# Design review: a minibinder for an Enterobacter agglomerans NusG family protein

The surface covered by this 92-residue minibinder centred on a patch of strands rich in aromatic side chains, bordered by loops and helices. It belonged to the transcription termination/antitermination NusG family protein of Enterobacter agglomerans. Nothing here was measured; every structure and outcome was computed.

Target sequence: MERWYITHCQSKNLMRILKQATMLSSECYLPVETRITRRKDCGGTRFSQKPLFPGYLFIRFDLEVIHPGKFTDINGIYYFLTTGEKLCVINDDIVNALKCVHNLRFEPSGNCVQCTNFSAALISSIQRIYTISGPLERQVELLKLLQSDDFLVRH

Starting binder: MKRKREEERERIDKAFRRLERLIIKGKLTEETAEEILKNFSPEVRKKARKAVKAKLAGNAVKALKEMHKLAKYLKKKNIPPGHYPAKSFPRN

Predicted starting complex, target first:
Amino acid sequence: MERWYITHCQSKNLMRILKQATMLSSECYLPVETRITRRKDCGGTRFSQKPLFPGYLFIRFDLEVIHPGKFTDINGIYYFLTTGEKLCVINDDIVNALKCVHNLRFEPSGNCVQCTNFSAALISSIQRIYTISGPLERQVELLKLLQSDDFLVRH
Amino acid sequence: MKRKREEERERIDKAFRRLERLIIKGKLTEETAEEILKNFSPEVRKKARKAVKAKLAGNAVKALKEMHKLAKYLKKKNIPPGHYPAKSFPRN
């Protein structure tokens, strides 16, 4: 059965890492923040995207099909997060809520019905993460969320 | 000979994973930290102690930063956390 897992990886060359990991998996997810800035010289609007959690990459795959070593053999992927001696299985709600909150913040006209399908605590935690300016602080909050009892996936 | 190296790698990997969890969950004590640190070589232990010191001082952000530096160091030394032998890897 395919499940979401998360790796710690280098913060540089993420596009190469993403491409290589996607070739082995059913899906990879790199959460981003979208910044909208106005140019002072011309008054135009600029959009840029930066990793929300530099050094963390979500990977969806089936442990019965692909050995996790195939991913950690990619240059720049260090290890999978674990719960005890097993890989930490990421609750699908966390990944879907991250995507939903991003769409709500950047694409307000495209309201996401899925945001109403998640707990208020989860949505609030993710919205708060988006307000944190420091990437390390966001990573700490992500890891706390992933390890909270409310979202642990049972084996 | 190969068995000794694999056992050492597994011990280091387990110690790293346990330390990472305790730093994030906020349950690290000095006694537990010293128990974990004993599994590292002196050079690795010195680097891991920086993360422990930061966590004990209540600075989870600095502790995570130090764990990231440790992970990079271990990768350079071919001491991987997350080594998963074909017969023995975690399952859901």
């Amino acid at each position: 059965m395919e499940r979401w897992y998360i790796t710690h990886c280098q913060s540089k060359n993420l596009m190469r890492i993403l491409k290589q990991a996607t070739m082995l998996s059913s899906e990879c997810y790199l959460p981003v923040e979208t910044r909208i800035t106005r140019r002072k010289d011309c008054g135009g609007t600029r959009f840029s995207q930066k990793p929300l959690f530099p050094g963390y990459l979500f990977i969806r795959f089936d442990l019965e099909v692909i050995h996790p070593g195939k991913f950690t053999d990619i240059n720049g992927i260090y290890y999978f997060l674990t719960t005890g001696e097993k890989l930490c299985v990421i609750n699908d709600d966390i990944v879907n809520a991250l995507k939903c909150v991003h769409n709500l913040r950047f694409e307000p006209s495209g309201n996401c019905v899925q945001c109403t399908n998640f707990s208020a605590a989860l949505i609030s935690s993710i919205q708060r993460i988006y307000t944190i300016s420091g990437p390390l602080e966001r990573q700490v909050e992500l890891l706390k969320l992933l390890q909270s009892d409310d979202f642990l996936v049972r084996h | 000979m190969k068995r000794k190296r694999e056992e050492e790698r597994e011990r280091i990997d387990k110690a790293f994973r346990r330390l990472e969890r305790l730093i994030i969950k906020g349950k690290l004590t000095e006694e537990t930290a010293e128990e974990i640190l004993k599994n590292f070589s002196p050079e690795v232990r010195k680097k891991a102690r920086k993360a422990v010191k930061a966590k004990l001082a209540g600075n989870a952000v600095k502790a995570l930063k130090e764990m990231h530096k440790l992970a990079k160091y271990l990768k350079k030394k071919n001491i991987p956390p997350g080594h998963y032998p074909a017969k023995s890897f975690p399952r859901n």

The binder met the target through helix 1, helix 4 and its C-terminal loop. Each candidate was made from the working design, the best one up to that point.

## 1. R17Y

With R17Y in place, the target was predicted to be engaged less well than by the starting design. On helix 1, the arginine had rested against target T82; tyrosine kept that contact and added target T83. The extra packing did not explain the loss, though removing a positive charge near target E85 may have mattered. The edit was dropped.

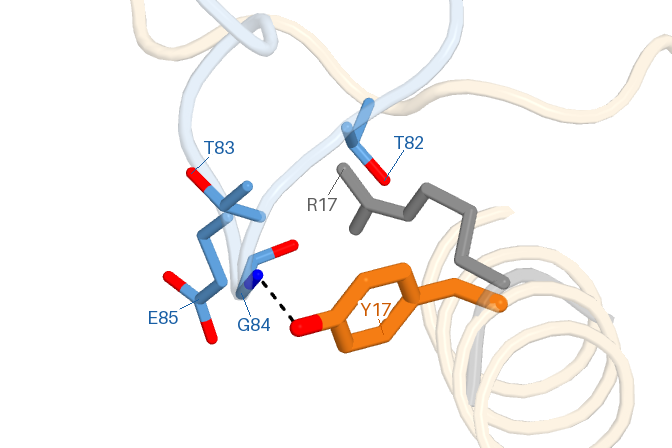
R17Y, with the old side chain in gray, the new one in orange, and target T82, T83, G84 and E85 in blue. Throughout, dashed lines are the polar contacts of just the one model drawn; the description keeps to bonds found in a majority of the models.

## 2. V61A

Modelling V61A suggested better binding. Valine and alanine at this helix 4 site both lay against target L136 and E137, while binder I24 lost its contact with target Q147. No new contact accounted for the gain; perhaps the smaller side chain fitted more easily against the target helix. This became the working design.

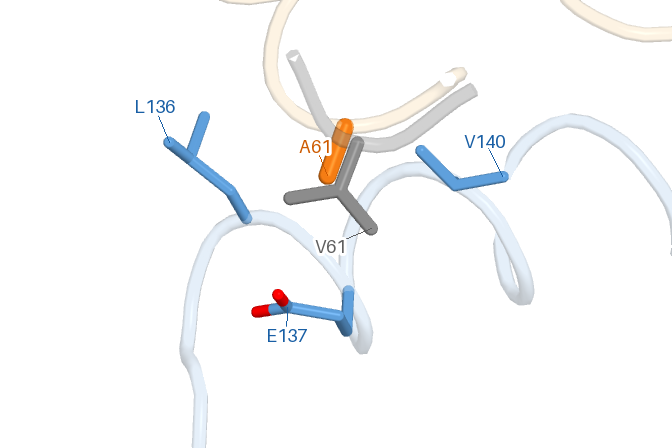
V61A beside target L136, E137 and V140.

## 3. E20F, R21N and P80F

Together, E20F, R21N and P80F seemed to help predicted binding. On helix 1, F20 gave up the glutamate's hydrogen bond to target Y79 but packed against Y79, L81 and L143, a hydrophobic group suited to a phenyl ring. Binder R21 had only grazed target Q147, whereas N21 hydrogen-bonded to it and to the backbone of target T82. In the loop, binder F80 brushed target Y79, where proline had made no lasting contact.

Binder R17 and G82 also gained hydrogen bonds to the backbone of target F80, and binder H83 reached target H67, while binder Y84 left target P68 and F80. No edit could be credited alone, and all three were carried forward.

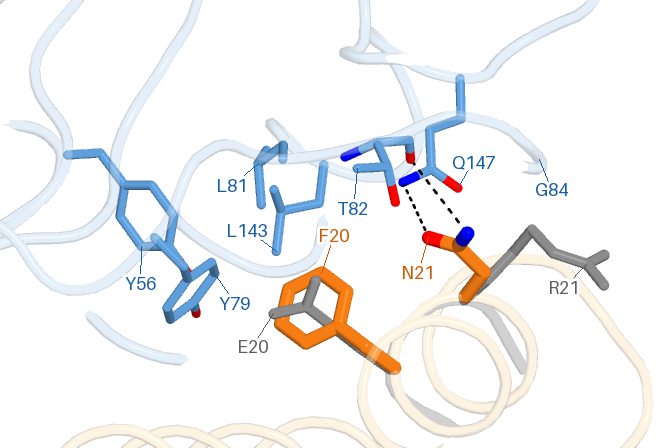
E20F and R21N among target residues including Y79, L81, T82, L143 and Q147.

## 4. H83L

When the binder took on H83L, the computed result was essentially no change in binding. The loop histidine had touched target H67, P68, G69 and T72; leucine kept only P68, while binder R17 gained a hydrogen bond to target T82. The histidine's wider reach appeared dispensable, but the working design kept it.

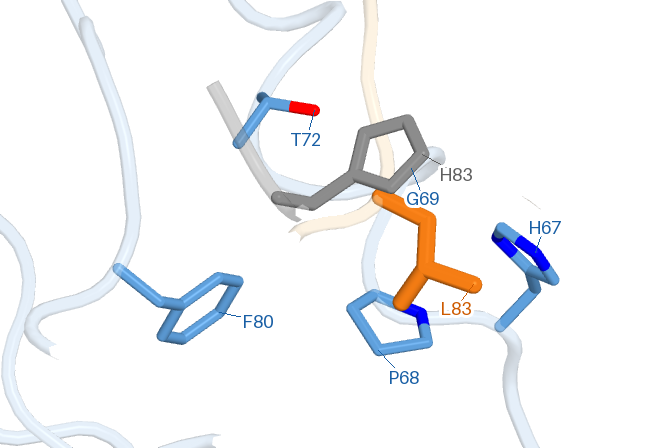
H83L near target H67, P68, G69 and T72.

## 5. H83Q

Put simply, H83Q was predicted to leave the binder sticking about as before. Glutamine abandoned the histidine's contacts for packing on target Y79 and a hydrogen bond to the backbone of target F80. Binder K75 and Y84 gained contacts as F20 and G82 lost some, suggesting an even trade. The edit was not kept.

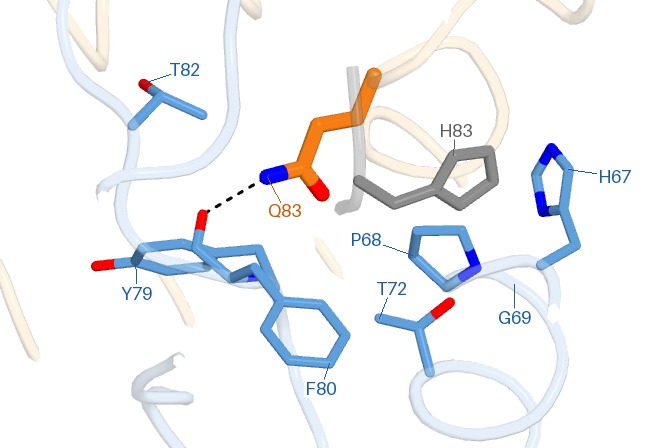
H83Q with target residues including H67, P68, T72, Y79 and F80.

## 6. K25A, Y84P and K87Q

Once the binder acquired K25A, Y84P and K87Q, the complex was expected to be more stable. Binder Y84 had only skimmed target T82, but proline settled against target T82, E85, K86 and L87, and may have stiffened the loop. On helix 1, A25 lost the lysine's salt bridge to target D149, though its backbone hydrogen-bonded to target Q147. Binder position 87 had no consistent partner before or after.

Elsewhere, binder K14 packed against target E85, binder R17 formed a salt bridge to it, and binder I24 regained target Q147. The three edits entered the working design, their separate contributions unresolved.

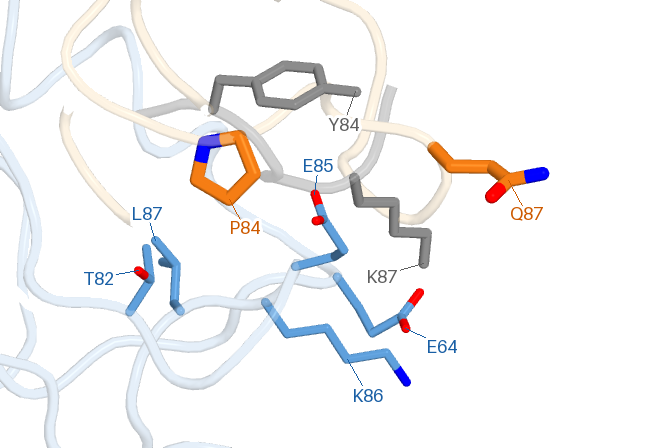
Y84P and K87Q beside target E64, T82, E85, K86 and L87.

## 7. F20E, F80M and H83Y

With F20E, F80M and H83Y in place, the modelled target was engaged about as well as by the working design. The restored glutamate recovered its hydrogen bond to target Y79 but lacked the phenylalanine's contact with target L143. Methionine stayed on target Y79, and tyrosine covered target H67, P68 and G69 in place of P68 and T72. Phenylalanine at binder position 20 thus looked replaceable in this combination. None of the edits was adopted.

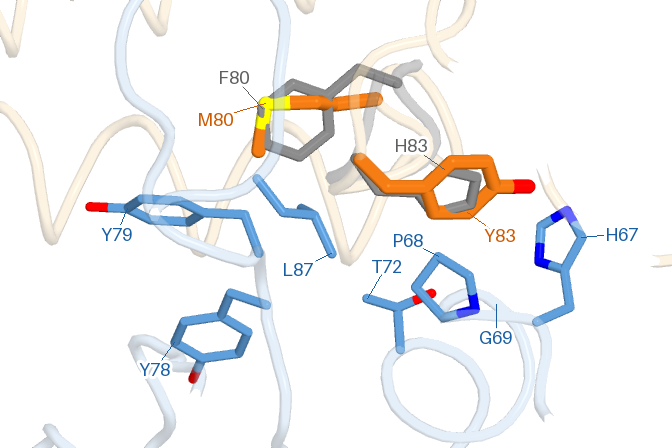
H83Y and F80M with target residues including H67, P68, G69 and Y79.

## 8. P81Y

Modelling P81Y suggested roughly unchanged binding. Both residues hydrogen-bonded to target T72 through their own backbone, which may explain why the side chain at this loop position mattered little. Proline stayed.

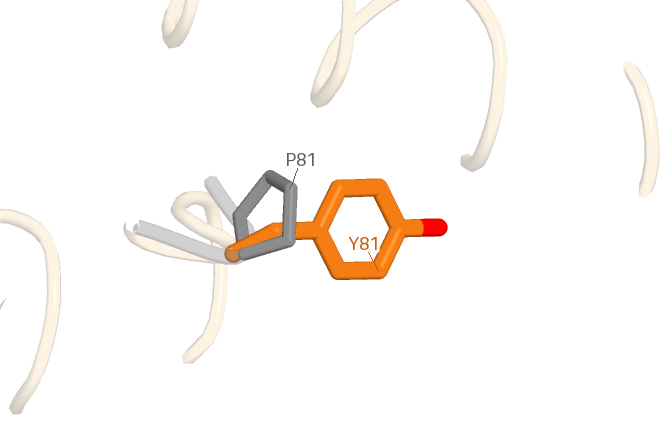
P81Y, with no target residue near enough to be drawn.

## 9. N21Y, K75I and F80V

The combination of N21Y, K75I and F80V seemed neutral for predicted binding. Tyrosine replaced the asparagine's hydrogen bonds with packing on target Q147. On helix 4, isoleucine lost the lysine's hydrogen bond to the backbone of target T72 and lay against target Y78 and Y79. Binder V80 no longer reached target Y79. New contacts, including hydrogen bonds from binder R17, may have offset the losses. The working design stood.

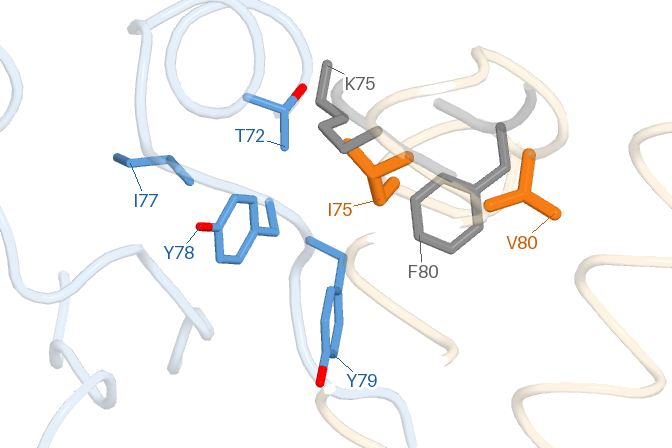
K75I and F80V near target T72, I77, Y78 and Y79.

## 10. A60T

When the binder took on A60T, computed binding hardly changed. Both side chains met target V140 from helix 4, so there was apparently room for a slightly larger, more polar residue but no reward for it. Alanine was retained.

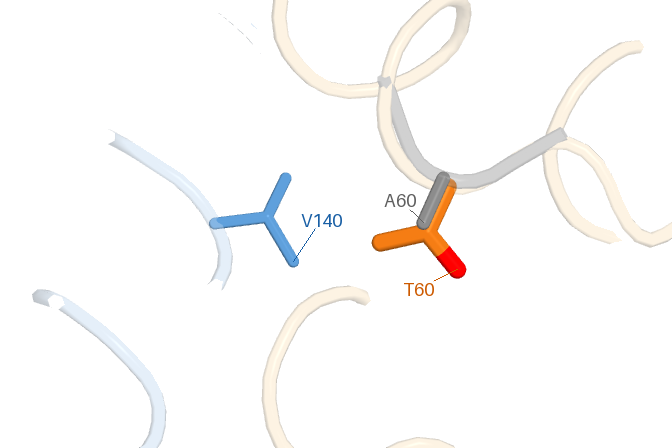
A60T next to target V140.

## 11. I24D, H68R and K75Y

Put simply, I24D, H68R and K75Y were predicted to make the binder stick far less tightly. The candidate could not be placed reliably on the target, leaving only the old contacts to interpret. Binder I24 had packed against target L143, K144 and Q147, a spot probably unsuited to a short, charged aspartate. Binder H68 had lain against target H8 and Y56, hydrogen-bonding to the latter, and binder K75 had held target T72 and Y78. Any of the edits could have contributed, and all were discarded.

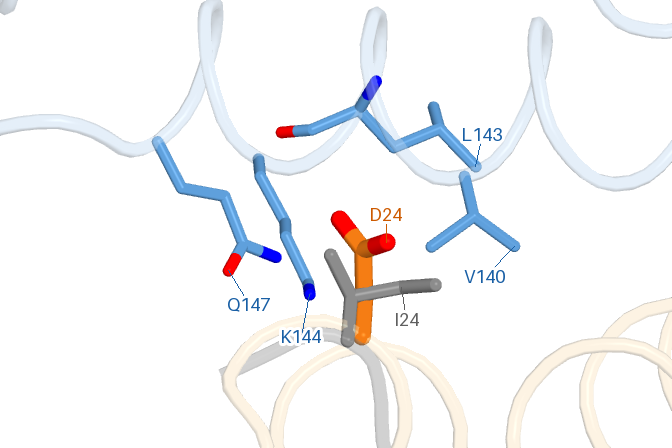
I24D laid onto the earlier design's pose, with target V140, L143, K144 and Q147.

## 12. A61V, A71F and K72T

Once the binder acquired A61V, A71F and K72T, the complex was expected to be much less stable. All three lay on helix 4. Valine still touched target L136 and E137, but reversed the favorable edit of candidate 2. Phenylalanine extended the alanine's contact with target Y79 to Y78, while threonine lost the lysine's contact with target Y78. Crowding along the helix was a plausible cause, though no edit was isolated. The set was rejected.

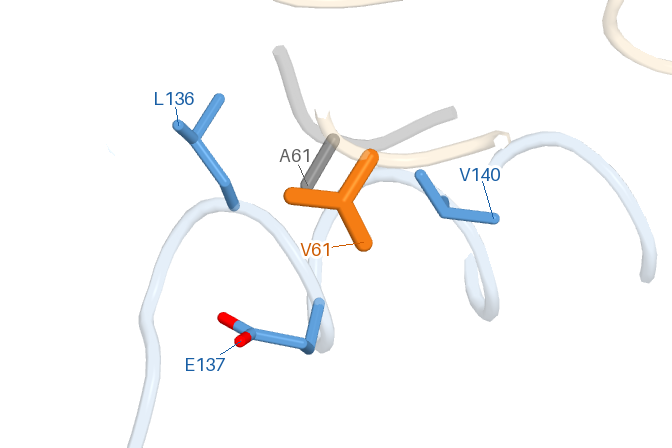
A61V against target L136, E137 and V140.

## 13. A71S, K75R and F89L

With A71S, K75R and F89L in place, predicted engagement roughly matched the working design's. Serine stayed against target Y79, and arginine preserved the hydrogen bond to the backbone of target T72 while adding one to that of Y78. In the loop, leucine touched target H67 instead of L63 and P68. These fairly conservative edits appeared tolerated but were not carried forward.

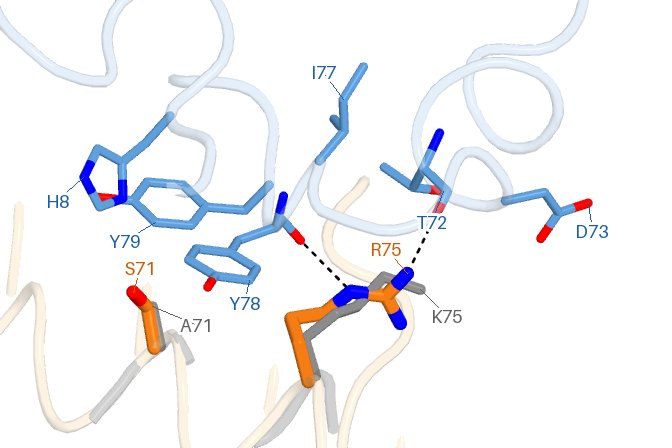
K75R and A71S with target residues including T72, Y78 and Y79.

## 14. R17E, H68A and K75W

Modelling R17E, H68A and K75W suggested far poorer binding, with no dependable bound arrangement. Glutamate reversed a charge that had paired with target E85. Alanine removed the ring that had met target H8 and Y56, and tryptophan put bulk where lysine had reached target T72 and Y78. Each was a possible cause, and none was kept.

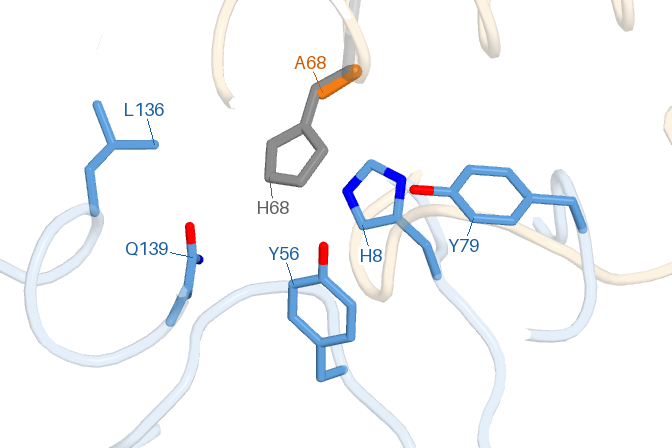
H68A laid onto the earlier design's pose, with target H8, Y56, Y79, L136 and Q139.

## 15. A71E, P84K and F89Y

Together, A71E, P84K and F89Y seemed to hurt predicted binding. Glutamate added hydrogen bonds to target H8 and Y79, and tyrosine added target L87 to the phenylalanine's contacts. Lysine, however, lost all the proline's packing on target T82, E85, K86 and L87, and binder R17 lost its salt bridge. Those losses, or the cost of burying a glutamate, may have outweighed the gains. The edits were dropped.

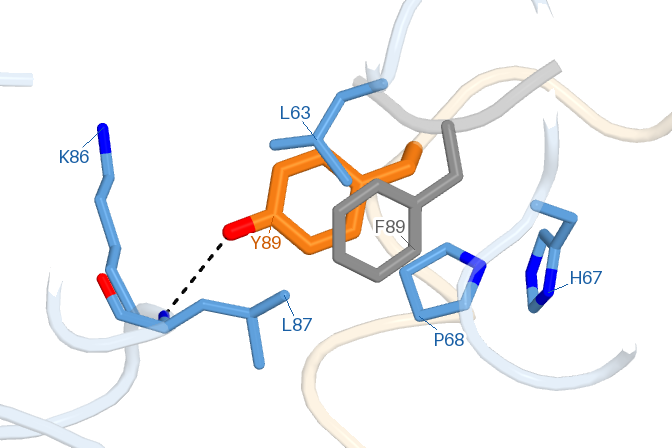
F89Y among target L63, H67, P68, K86 and L87.

## 16. R17Q, H68L and F80E

When the binder took on R17Q, H68L and F80E, the computed result was a large loss of binding, and its placement became uncertain. Glutamine lacked the charge to pair with target E85, leucine could not reproduce the histidine's hydrogen bond to target Y56, and glutamate replaced a ring that had rested on target Y79. Their effects could not be separated, and the working design was retained.

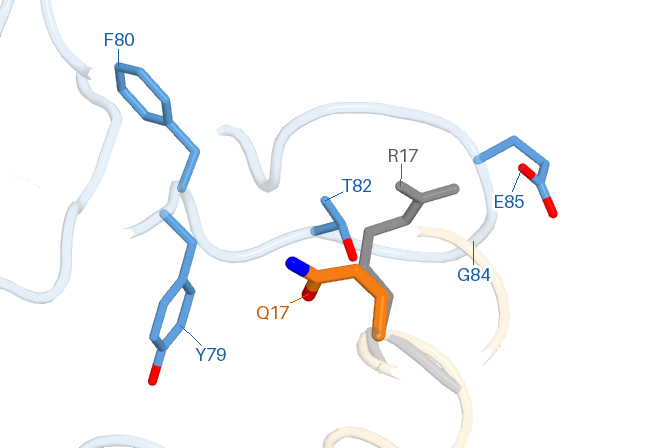
R17Q laid onto the earlier design's pose, with target Y79, F80, T82, G84 and E85.

## The resulting design

Candidate 6 was the best overall, carrying E20F, R21N, K25A, V61A, P80F, Y84P and K87Q. Its predicted binding was far better than the starting design's, and its interface was modelled with confidence.

Final binder: MKRKREEERERIDKAFRRLFNLIIAGKLTEETAEEILKNFSPEVRKKARKAVKAKLAGNAAKALKEMHKLAKYLKKKNIFPGHPPAQSFPRN

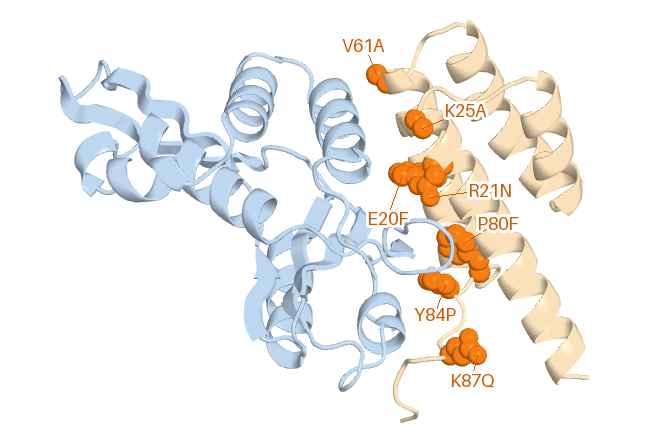
The whole final complex, with the target in pale blue, the binder in pale orange and side chains that differ from the start as orange spheres.

## What this target wanted from a binder

On helix 4, the predictions favored alanine over valine at position 61, beside an L64 that lay against target L136, Q139, V140 and L143. Position 71 tolerated small residues, while phenylalanine and glutamate appeared only in poorer candidates. Binder H68, against target H8 and Y56, looked worth preserving: every candidate that replaced it fared far worse, although each carried other edits too.

On helix 1, the favored design placed hydrophobic F20 and I24 against target L143, with K14 and R17 paired to target E85. Every candidate lacking R17 did worse, including one with no other edit. In the loop, it used the backbones of binder P81 and G82 for hydrogen bonds and fitted binder P84 against target T82 and E85 to L87. Binder positions 60, 75, 80, 81, 83 and 89 accepted some substitutions without gain.

Overall, the predictions favored keeping the binder's H68, I24 and P84, and argued against adding bulk at positions 61 and 71 or removing the positive charge at 17.